The target is nitrogen regulatory protein P-II.

Target sequence: MRNPSLIVSIVRKGWGDTVLEASMKAGATGGTVLLGRGVGVNEKDSIFGIPIEPEKEIVLTLTHENQNEVILQEIIRVAELNKPGRGLAFVVPIEKVVGVPHIAGEGPR

Starting minibinder sequence: SEKEKKKALKKLKKLLEKIKKTGDLDALLKFADKFKEVMKKHFGDESISKNLFVPKSGAVTIHSGVFSTEKVFEIIAKEFSSLLDQLLQ

Modelled complex:
Amino acid sequence: MRNPSLIVSIVRKGWGDTVLEASMKAGATGGTVLLGRGVGVNEKDSIFGIPIEPEKEIVLTLTHENQNEVILQEIIRVAELNKPGRGLAFVVPIEKVVGVPHIAGEGPR
Amino acid sequence: SEKEKKKALKKLKKLLEKIKKTGDLDALLKFADKFKEVMKKHFGDESISKNLFVPKSGAVTIHSGVFSTEKVFEIIAKEFSSLLDQLLQ
């Protein structure tokens, strides 16, 4: 993989697939969606008088370093990351990839 | 002011360390919103959209090519820790 990079996007619950699709259409090599799930914050229950914020989803996007700006701008646009409460994204440089890169959700099984 | 910025950043760091001990991924993701609010308040909106949406510290080695929830937690927590340490210097 040529100059691999990883974009980690934290987005609103229910928006992971939309963001993943947008990143793939923008040229990402691969990606997957992970659900964030807190032990003390349950979809069914409020925490004892503390406001419950919506859960977030994580989108992992495997990219080439030279694609990062284009793909990140598309993620920001689709996920509305400039608005309060929408989350944010990281670009994480990858030193090396060992094995066949499978992002969770492709099911190597 | 510089002192108010450091006080806010130190509070974020203490909260992050508490979250790291729990391994609670949802709490870490909610921390991202709080981090963004602090950055906007003390560093302005452009610090988020242009410079801090894309933290540039730390390289990650991908082992095996499959991301577990625990690995993702480690990556996100490490990036936040690195950013806060950088800002507190």
């Amino acid at each position: 993989m040529r100059n691999p990079s990883l974009i980690v996007s934290i987005v609103r619950k229910g928006w992971g697939d939309t963001v993943l699709e947008a990143s793939m259409k923008a040229g990402a090599t691969g990606g997957t969606v992970l659900l964030g799930r807190g032990v003390g914050v349950n979809e069914k229950d409020s925490i004892f008088g503390i406001p419950i914020e919506p859960e977030k989803e994580i989108v992992l996007t495997l990219t080439h370093e030279n694609q990062n700006e284009v793909i990140l701008q598309e993620i920001i646009r689709v996920a509305e990351l400039n608005k309060p409460g929408r989350g944010l994204a990281f670009v994480v440089p990858i030193e090396k990839v060992v094995g066949v890169p499978h992002i969770a959700g492709e099911g190597p099984r | 002011s510089e002192k108010e910025k450091k006080k806010a950043l130190k509070k974020l760091k203490k909260l992050l360390e508490k979250i790291k001990k729990t391994g609670d991924l949802d709490a870490l993701l909610k921390f991202a919103d709080k981090f963004k609010e602090v950055m906007k308040k003390h560093f302005g909106d452009e610090s988020i959209s242009k410079n801090l949406f894309v933290p540039k510290s730390g390289a990650v080695t991908i082992h095996s090519g499959v991301f577990s929830t625990e690995k993702v937690f480690e990556i996100i927590a490490k990036e936040f820790s690195s950013l806060l340490d950088q800002l507190l210097q």

All structures and effects on binding are computed rather than measured, and may be mistaken.

The Phe80Met mutant ranks lower than the starting design. Phe80, in binder helix 4, rests against Leu88 and Phe90 on a target strand, whereas the methionine variant cannot be placed reliably on the target. A flexible, narrower side chain is probably a poor substitute for an aromatic ring on this hydrophobic patch.

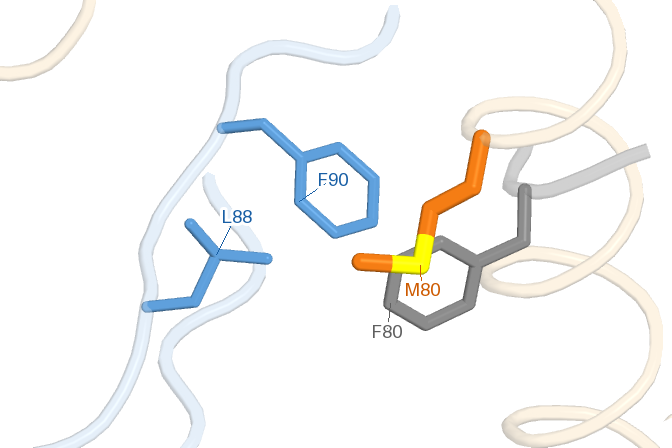
Phe80Met beside target Leu88 and Phe90, with the old side chain in gray, the new one in orange and target residues in blue. Throughout, dashed lines are the polar contacts of just the one model drawn; the text goes by what most predictions agree on, which may be fewer bonds.

Lys36Trp, in binder helix 2, is predicted to bind worse than the starting design. The lysine forms hydrogen bonds to the backbone of Leu81, Lys83 and Gly87 in a target loop, and with tryptophan the binding mode becomes uncertain. An ammonium group can donate to several carbonyls at once, an arrangement that a bulky indole is unlikely to reproduce.

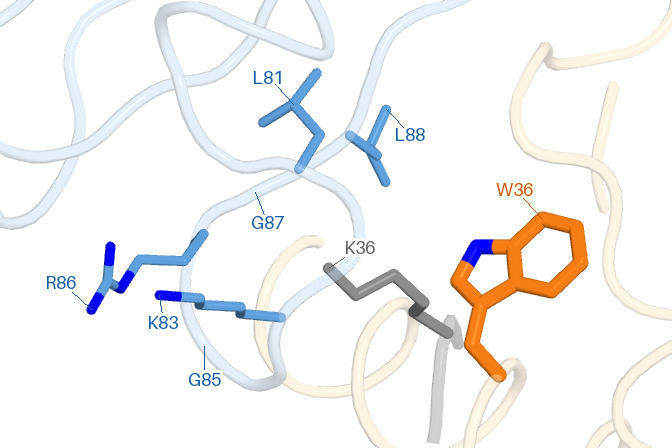
Lys36Trp with the target segment that includes Leu81, Lys83 and Gly87.

The binder loop mutation Asp24Leu also ranks worse than the starting design. Asp24 only grazes target Val39, yet the leucine mutant yields no dependable model of the complex. So slight a contact does not explain the loss.

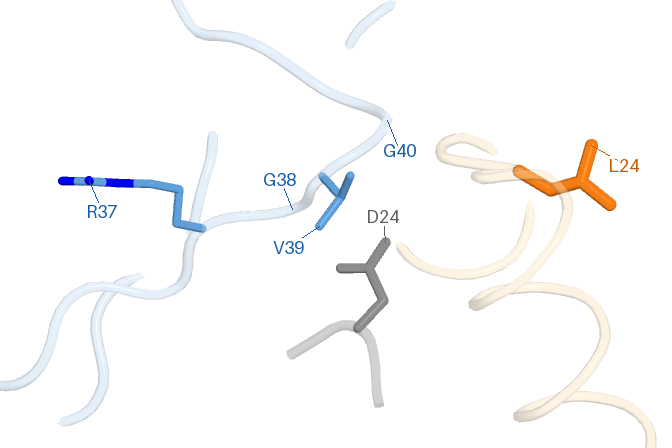
Asp24Leu, laid onto the earlier design's pose, near target Arg37 through Gly40.

Thr69Arg is expected to enhance affinity, and this mutant becomes the best design so far. Thr69, in binder helix 4, has no consistent contact with the target, while arginine hydrogen-bonds to the backbone of target Leu35 and Gly36 and the binder shifts position. The longer side chain plausibly reaches carbonyls that threonine cannot.

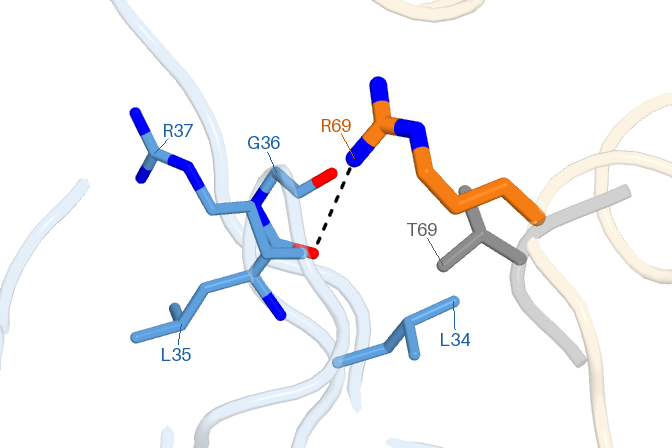
Thr69Arg alongside target Leu34, Leu35, Gly36 and Arg37.

Added to the Arg69 design, Phe53Pro leaves the ranking about the same and is not retained. Phe53, in a binder loop, lies against target Leu72, Ile76 and Ala89, and proline keeps none of these contacts. The phenyl ring may contribute little here, or a stiffer loop may offset its removal.

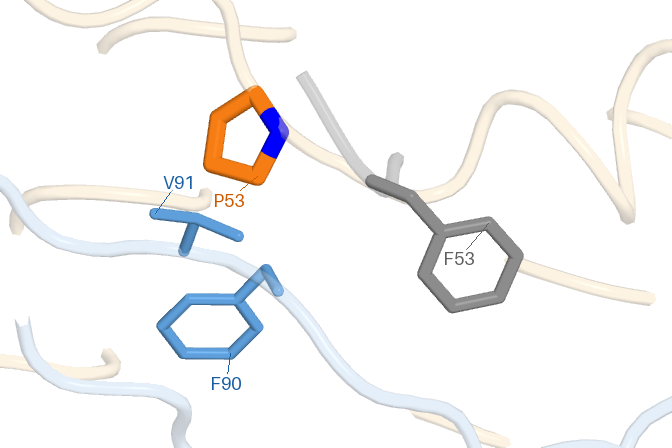
Phe53Pro near target Phe90 and Val91, with the old binder laid onto the new pose.

The double mutant Phe67Val+Glu79Asp ranks lower than the best design so far. Binder loop residue Phe67 covers target Leu6 and Leu60, and Glu79 in helix 4 lies along target Phe90 and Val92. With both shortened, no bound arrangement is predicted with confidence. Lost aromatic packing is a reasonable explanation, but the effects of the two mutations cannot be separated.

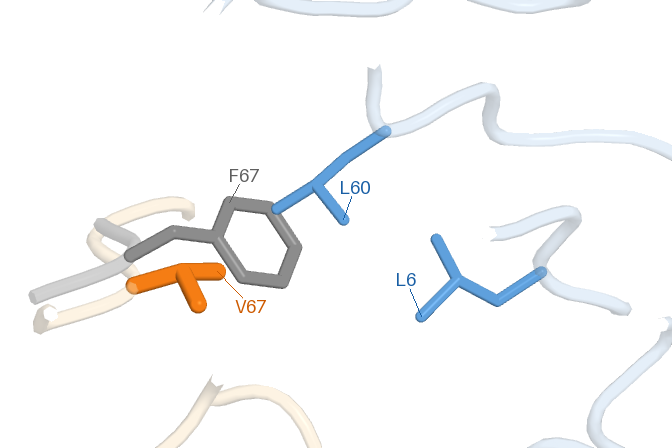
Phe67Val with target Leu6 and Leu60.

Ile76Val is expected to reduce affinity. From binder helix 4, Ile76 contacts Val8, Ile10 and Phe90 on the target's strands, whereas valine retains only Phe90. Both residues are branched at the beta carbon, so the result suggests that the extra carbon of isoleucine is needed to fill this hydrophobic site.

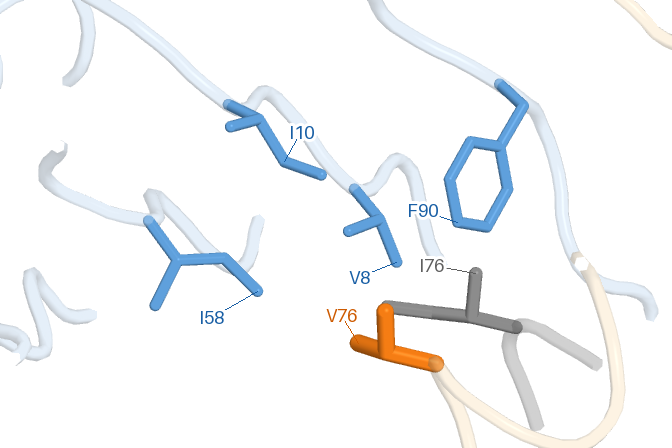
Ile76Val among target Val8, Ile10, Ile58 and Phe90.

Gly58Ser+Arg69His ranks worse than the best design so far. At binder loop position 58, glycine brushes target Pro93, and serine makes similarly faint contact with Val92 and Pro93. His69 hydrogen-bonds to the target backbone at Gly36 and Gly38, instead of Leu35 and Gly36, and lies against Gly36, Arg37 and Ile58. The binder also moves: its Leu29 leaves target Ile58, and its Asp33 loses a salt bridge to target Lys56 while trading a backbone hydrogen bond at Gly87 for one at Gly85. This disturbance of helix 2 may outweigh the local gains, although neither mutation can be blamed individually.

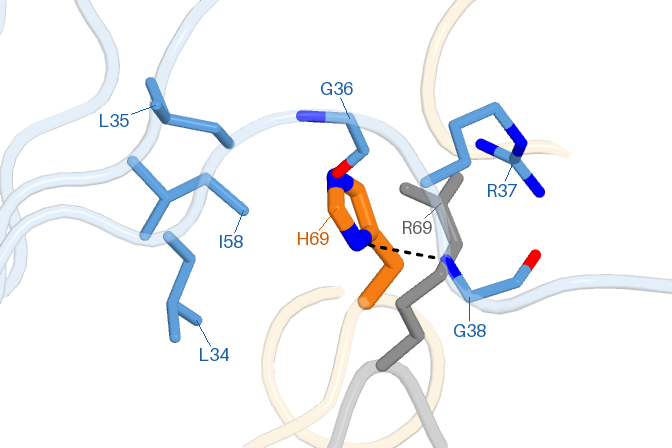
Arg69His beside target Leu34 through Gly38 and Ile58.

His63Glu is predicted to bind better and is carried forward together with Arg69. In binder strand 1, both histidine and glutamate make only marginal contact with target Val98, and elsewhere binder Pro55 loses its contact with target Val91. These changes do not account for the gain, though a longer-range effect of the negative charge is possible.

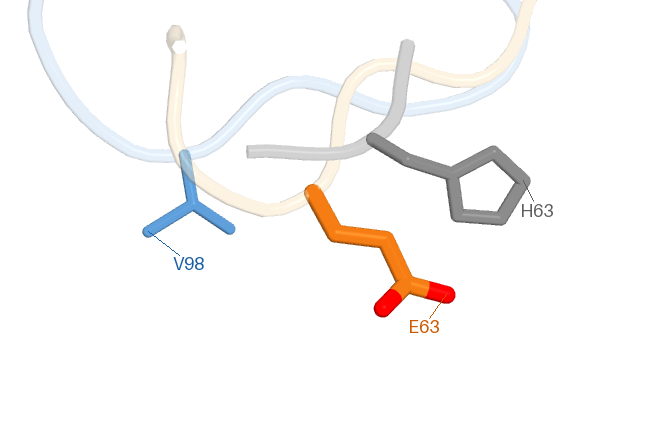
His63Glu next to target Val98.

With Val72Tyr, the design ranks far lower. Val72, in binder helix 4, fits against target Leu34 and Ile58, and the tyrosine mutant has no well-defined position on the target. A large phenol ring probably cannot be accommodated where the helix approaches the target's strands so closely.

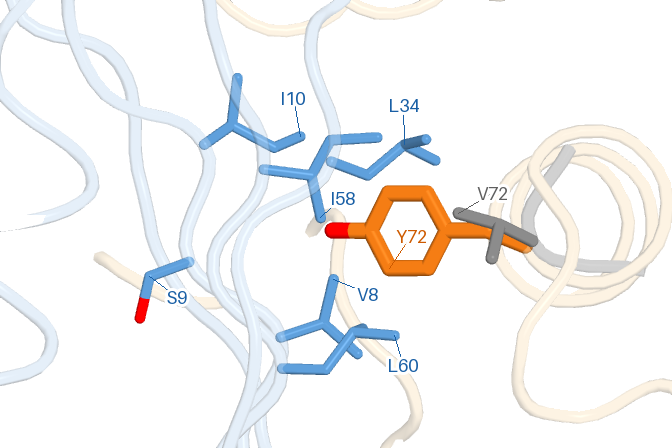
Val72Tyr, laid onto the earlier design's pose, with target residues including Leu34, Ile58 and Leu60.

Glu63Met ranks far worse than the best design so far. Methionine, like glutamate, scarcely reaches target Val98, while binder Arg69 loses its packing against target Leu34. The contacts offer little explanation for so large a drop. Since glutamate outranks both histidine and methionine, charge or polarity may matter more than packing at this position.

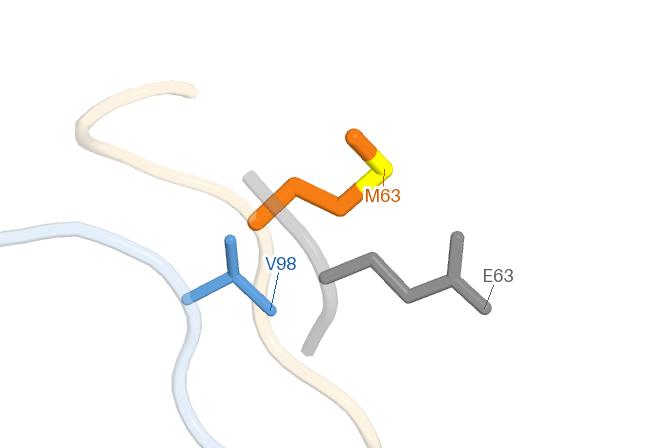
Glu63Met next to target Val98.

Val66Lys has essentially no effect on predicted binding and is set aside. Neither residue at this binder loop position engages the target consistently. Elsewhere, binder Leu52 separates from target Leu88, and binder Phe53 from target Leu72 and Ile76, which again suggests that the Phe53 contacts are dispensable.

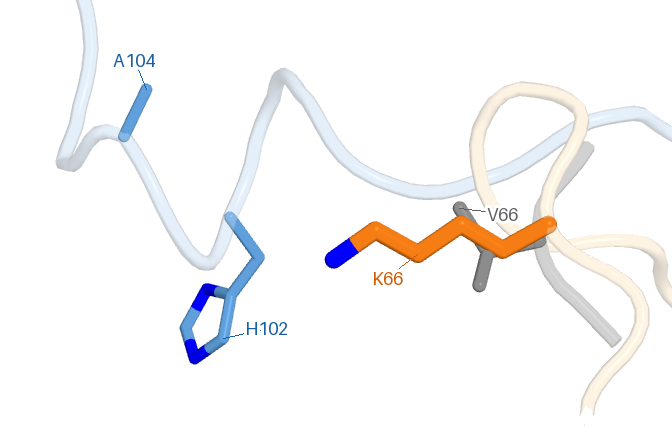
Val66Lys with target His102 and Ala104.

Ile76Leu is expected to reduce affinity sharply. Leucine contacts the same target residues as isoleucine, namely Val8, Ile10 and Phe90. Along the same helix, binder Ile75 gains contact with target Val92, and binder Arg69 loses contact with target Leu34. These modest changes do not explain the size of the penalty, but together with the valine result they suggest that the site favors both the volume and the branching of isoleucine.

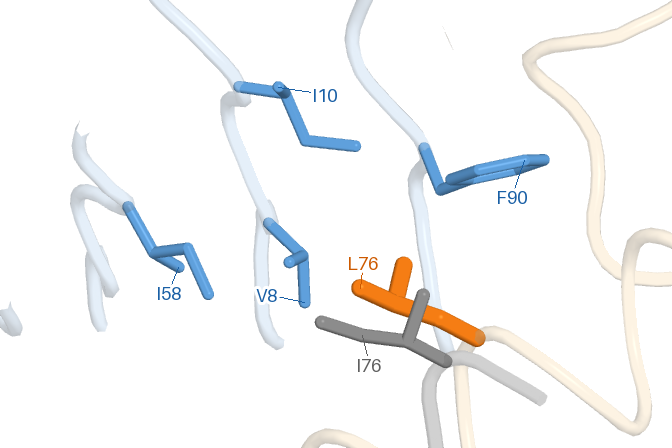
Ile76Leu among target Val8, Ile10, Ile58 and Phe90.

Phe53Tyr+Glu79Gly ranks far higher, and both mutations join Glu63 and Arg69 in the best design so far. Where Phe53 touches target Leu72 and Ile76, Tyr53 lies against Asn68, Leu72 and Val91 and hydrogen-bonds to Glu69. Gly79 gives up the glutamate's packing against target Phe90 and Val92, keeping only a faint contact with Phe90. Binder Val54 now meets target Phe90 and Val91 and forms a backbone hydrogen bond with Val91, while binder Leu52, Phe67 and Arg69 lose contact with target Leu6, Leu34 or Leu88, one each. The tyrosine hydroxyl may anchor the loop while glycine clears room for it against the target strand, but neither mutation is tested alone.

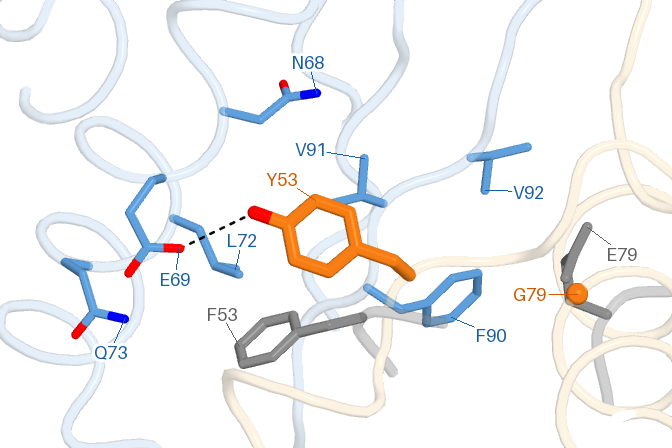
Phe53Tyr+Glu79Gly with target residues including Asn68, Glu69, Leu72, Phe90 and Val91.

On this new background, Asp33Met ranks about the same and is not adopted. Asp33, in binder helix 2, forms a salt bridge with target Lys56, touches Gly85 and hydrogen-bonds to the Gly87 backbone. Methionine instead rests against Lys56 and Gly87. Binder Leu52 replaces Ala32 in contacting target Leu88, and binder Phe67 leaves target Thr32. The polar interactions may be worth little here, since forming them requires shedding water.

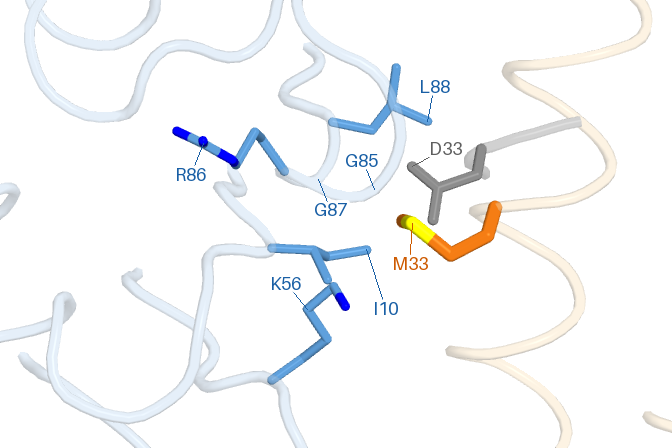
Asp33Met near target Ile10, Lys56 and Gly85 through Leu88.

Leu25Met+Val54Met is predicted to bind worse than the best design so far. In binder helix 2, Met25 keeps the leucine's contact with target Ile58 but not with Gly36. In the binder loop, Met54 preserves the backbone hydrogen bond to target Val91 and the packing along Phe90 through Val92, but misses Pro93. Binder Tyr53 and Phe67 lose target Leu72 and Thr32, respectively, although Arg69 regains a hydrogen bond to the target Leu35 backbone. The flexible methionines may fit less snugly than the branched residues, and either or both could be responsible.

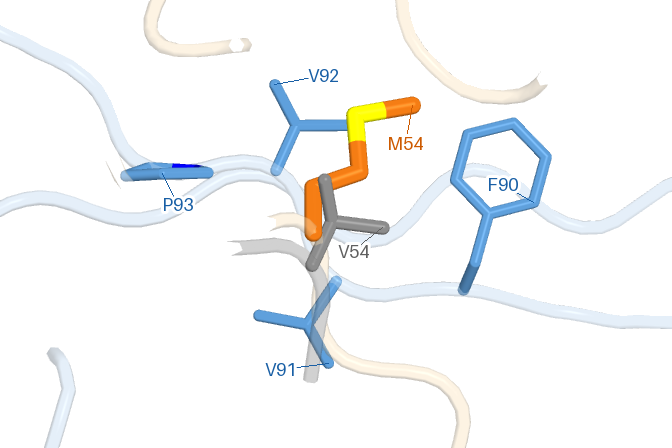
Val54Met along target Phe90, Val91, Val92 and Pro93.

Predicted binding is about unchanged by Asp33Gln, so aspartate stays. Glutamine makes no persistent target contact, giving up the interactions with Lys56, Gly85 and Gly87. Binder Ala32 and Lys36 also lose their packing against target Leu88, and binder Lys40 its hydrogen bond to the target Asn82 backbone. The contacts do not explain why these losses are tolerated, but both substitutions at position 33 suggest that the salt bridge is not essential.

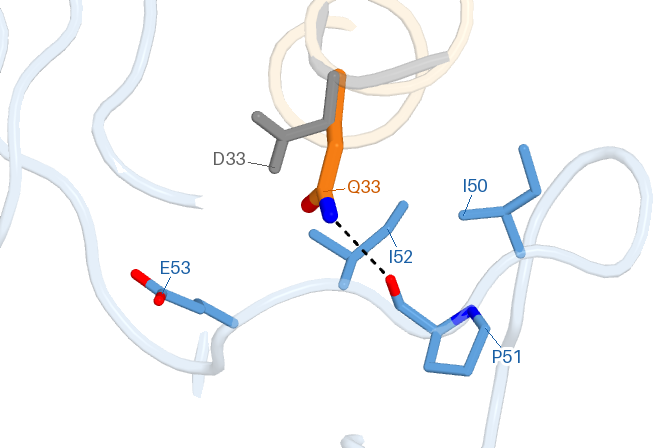
Asp33Gln with target Ile50, Pro51, Ile52 and Glu53, with the old binder laid onto the new pose.

Arg69Ser ranks level with the best design so far and is not carried forward. In this background, Arg69 only skims target Arg37 and Gly38, and serine contacts Val39 instead. The backbone hydrogen bonds that accompany the earlier advantage of arginine are already absent, which may be why a short side chain now serves as well.

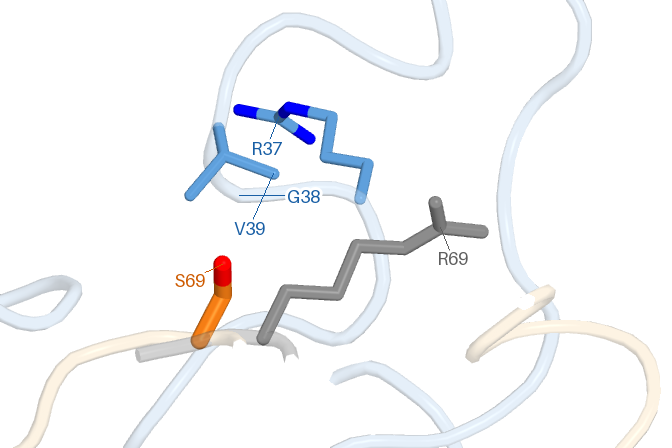
Arg69Ser beside target Arg37, Gly38 and Val39.

Ser49Glu+Ser64Tyr makes no appreciable difference to the ranking, and neither mutation is kept. In binder helix 3, Ser49 lightly touches target Leu72, Gln73 and Ile76, and glutamate only brushes Gln73. At binder loop position 64, tyrosine retains the backbone hydrogen bond to target Val98 and adds packing against Val97 and Val100. Binder Ile62 and Glu63 gain contact with target Val97 and Val98, respectively, while binder Phe67 loses target Thr32. The added packing appears either to be worth little or to be offset by the other changes.

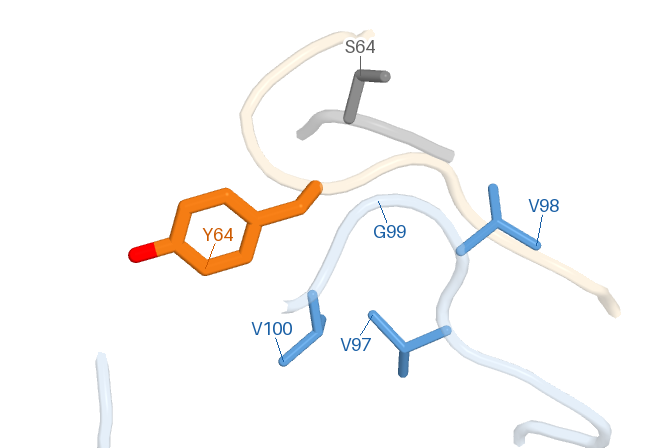
Ser64Tyr alongside target Val97 through Val100.

The best design overall carries Phe53Tyr+His63Glu+Thr69Arg+Glu79Gly. It ranks far higher than the starting design, and its interface is predicted with confidence.

Final sequence: SEKEKKKALKKLKKLLEKIKKTGDLDALLKFADKFKEVMKKHFGDESISKNLYVPKSGAVTIESGVFSREKVFEIIAKGFSSLLDQLLQ

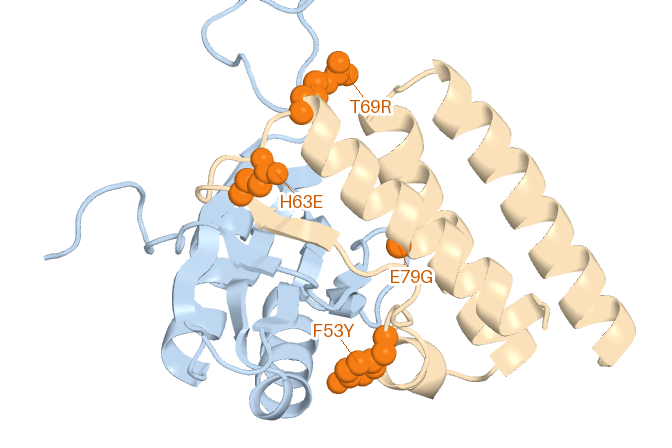
The final complex, with the target in pale blue, the binder in pale orange and the side chains that differ from the start as orange spheres.

The predictions favor a binder that covers the target's hydrophobic strands with closely fitted side chains. In binder helix 4, this means a compact Val72 against target Leu34 and Ile58, isoleucine at 76 against Val8, Ile58 and Phe90, and an aromatic Phe80 against Leu88 and Phe90. Binder Leu25, Val54 and Phe67 extend this surface, although their apparent importance rests on double mutants.

The favored polar contacts are mostly with the target backbone. Binder Lys36 engages target Leu81, Lys83 and Gly87, while binder Val54, Val60, Ile62 and Ser64 pair with the target main chain between Val91 and Val98. The models also prefer binder Tyr53 combined with Gly79, and glutamate at 63. Arginine at 69 helps in one background but is replaceable in another, and positions 33 and 66 tolerate the substitutions tried. The changes to avoid, as predicted, are a bulky ring at 36 or 72, valine or leucine at 76, methionine at 63 or 80, and leucine in place of Asp24.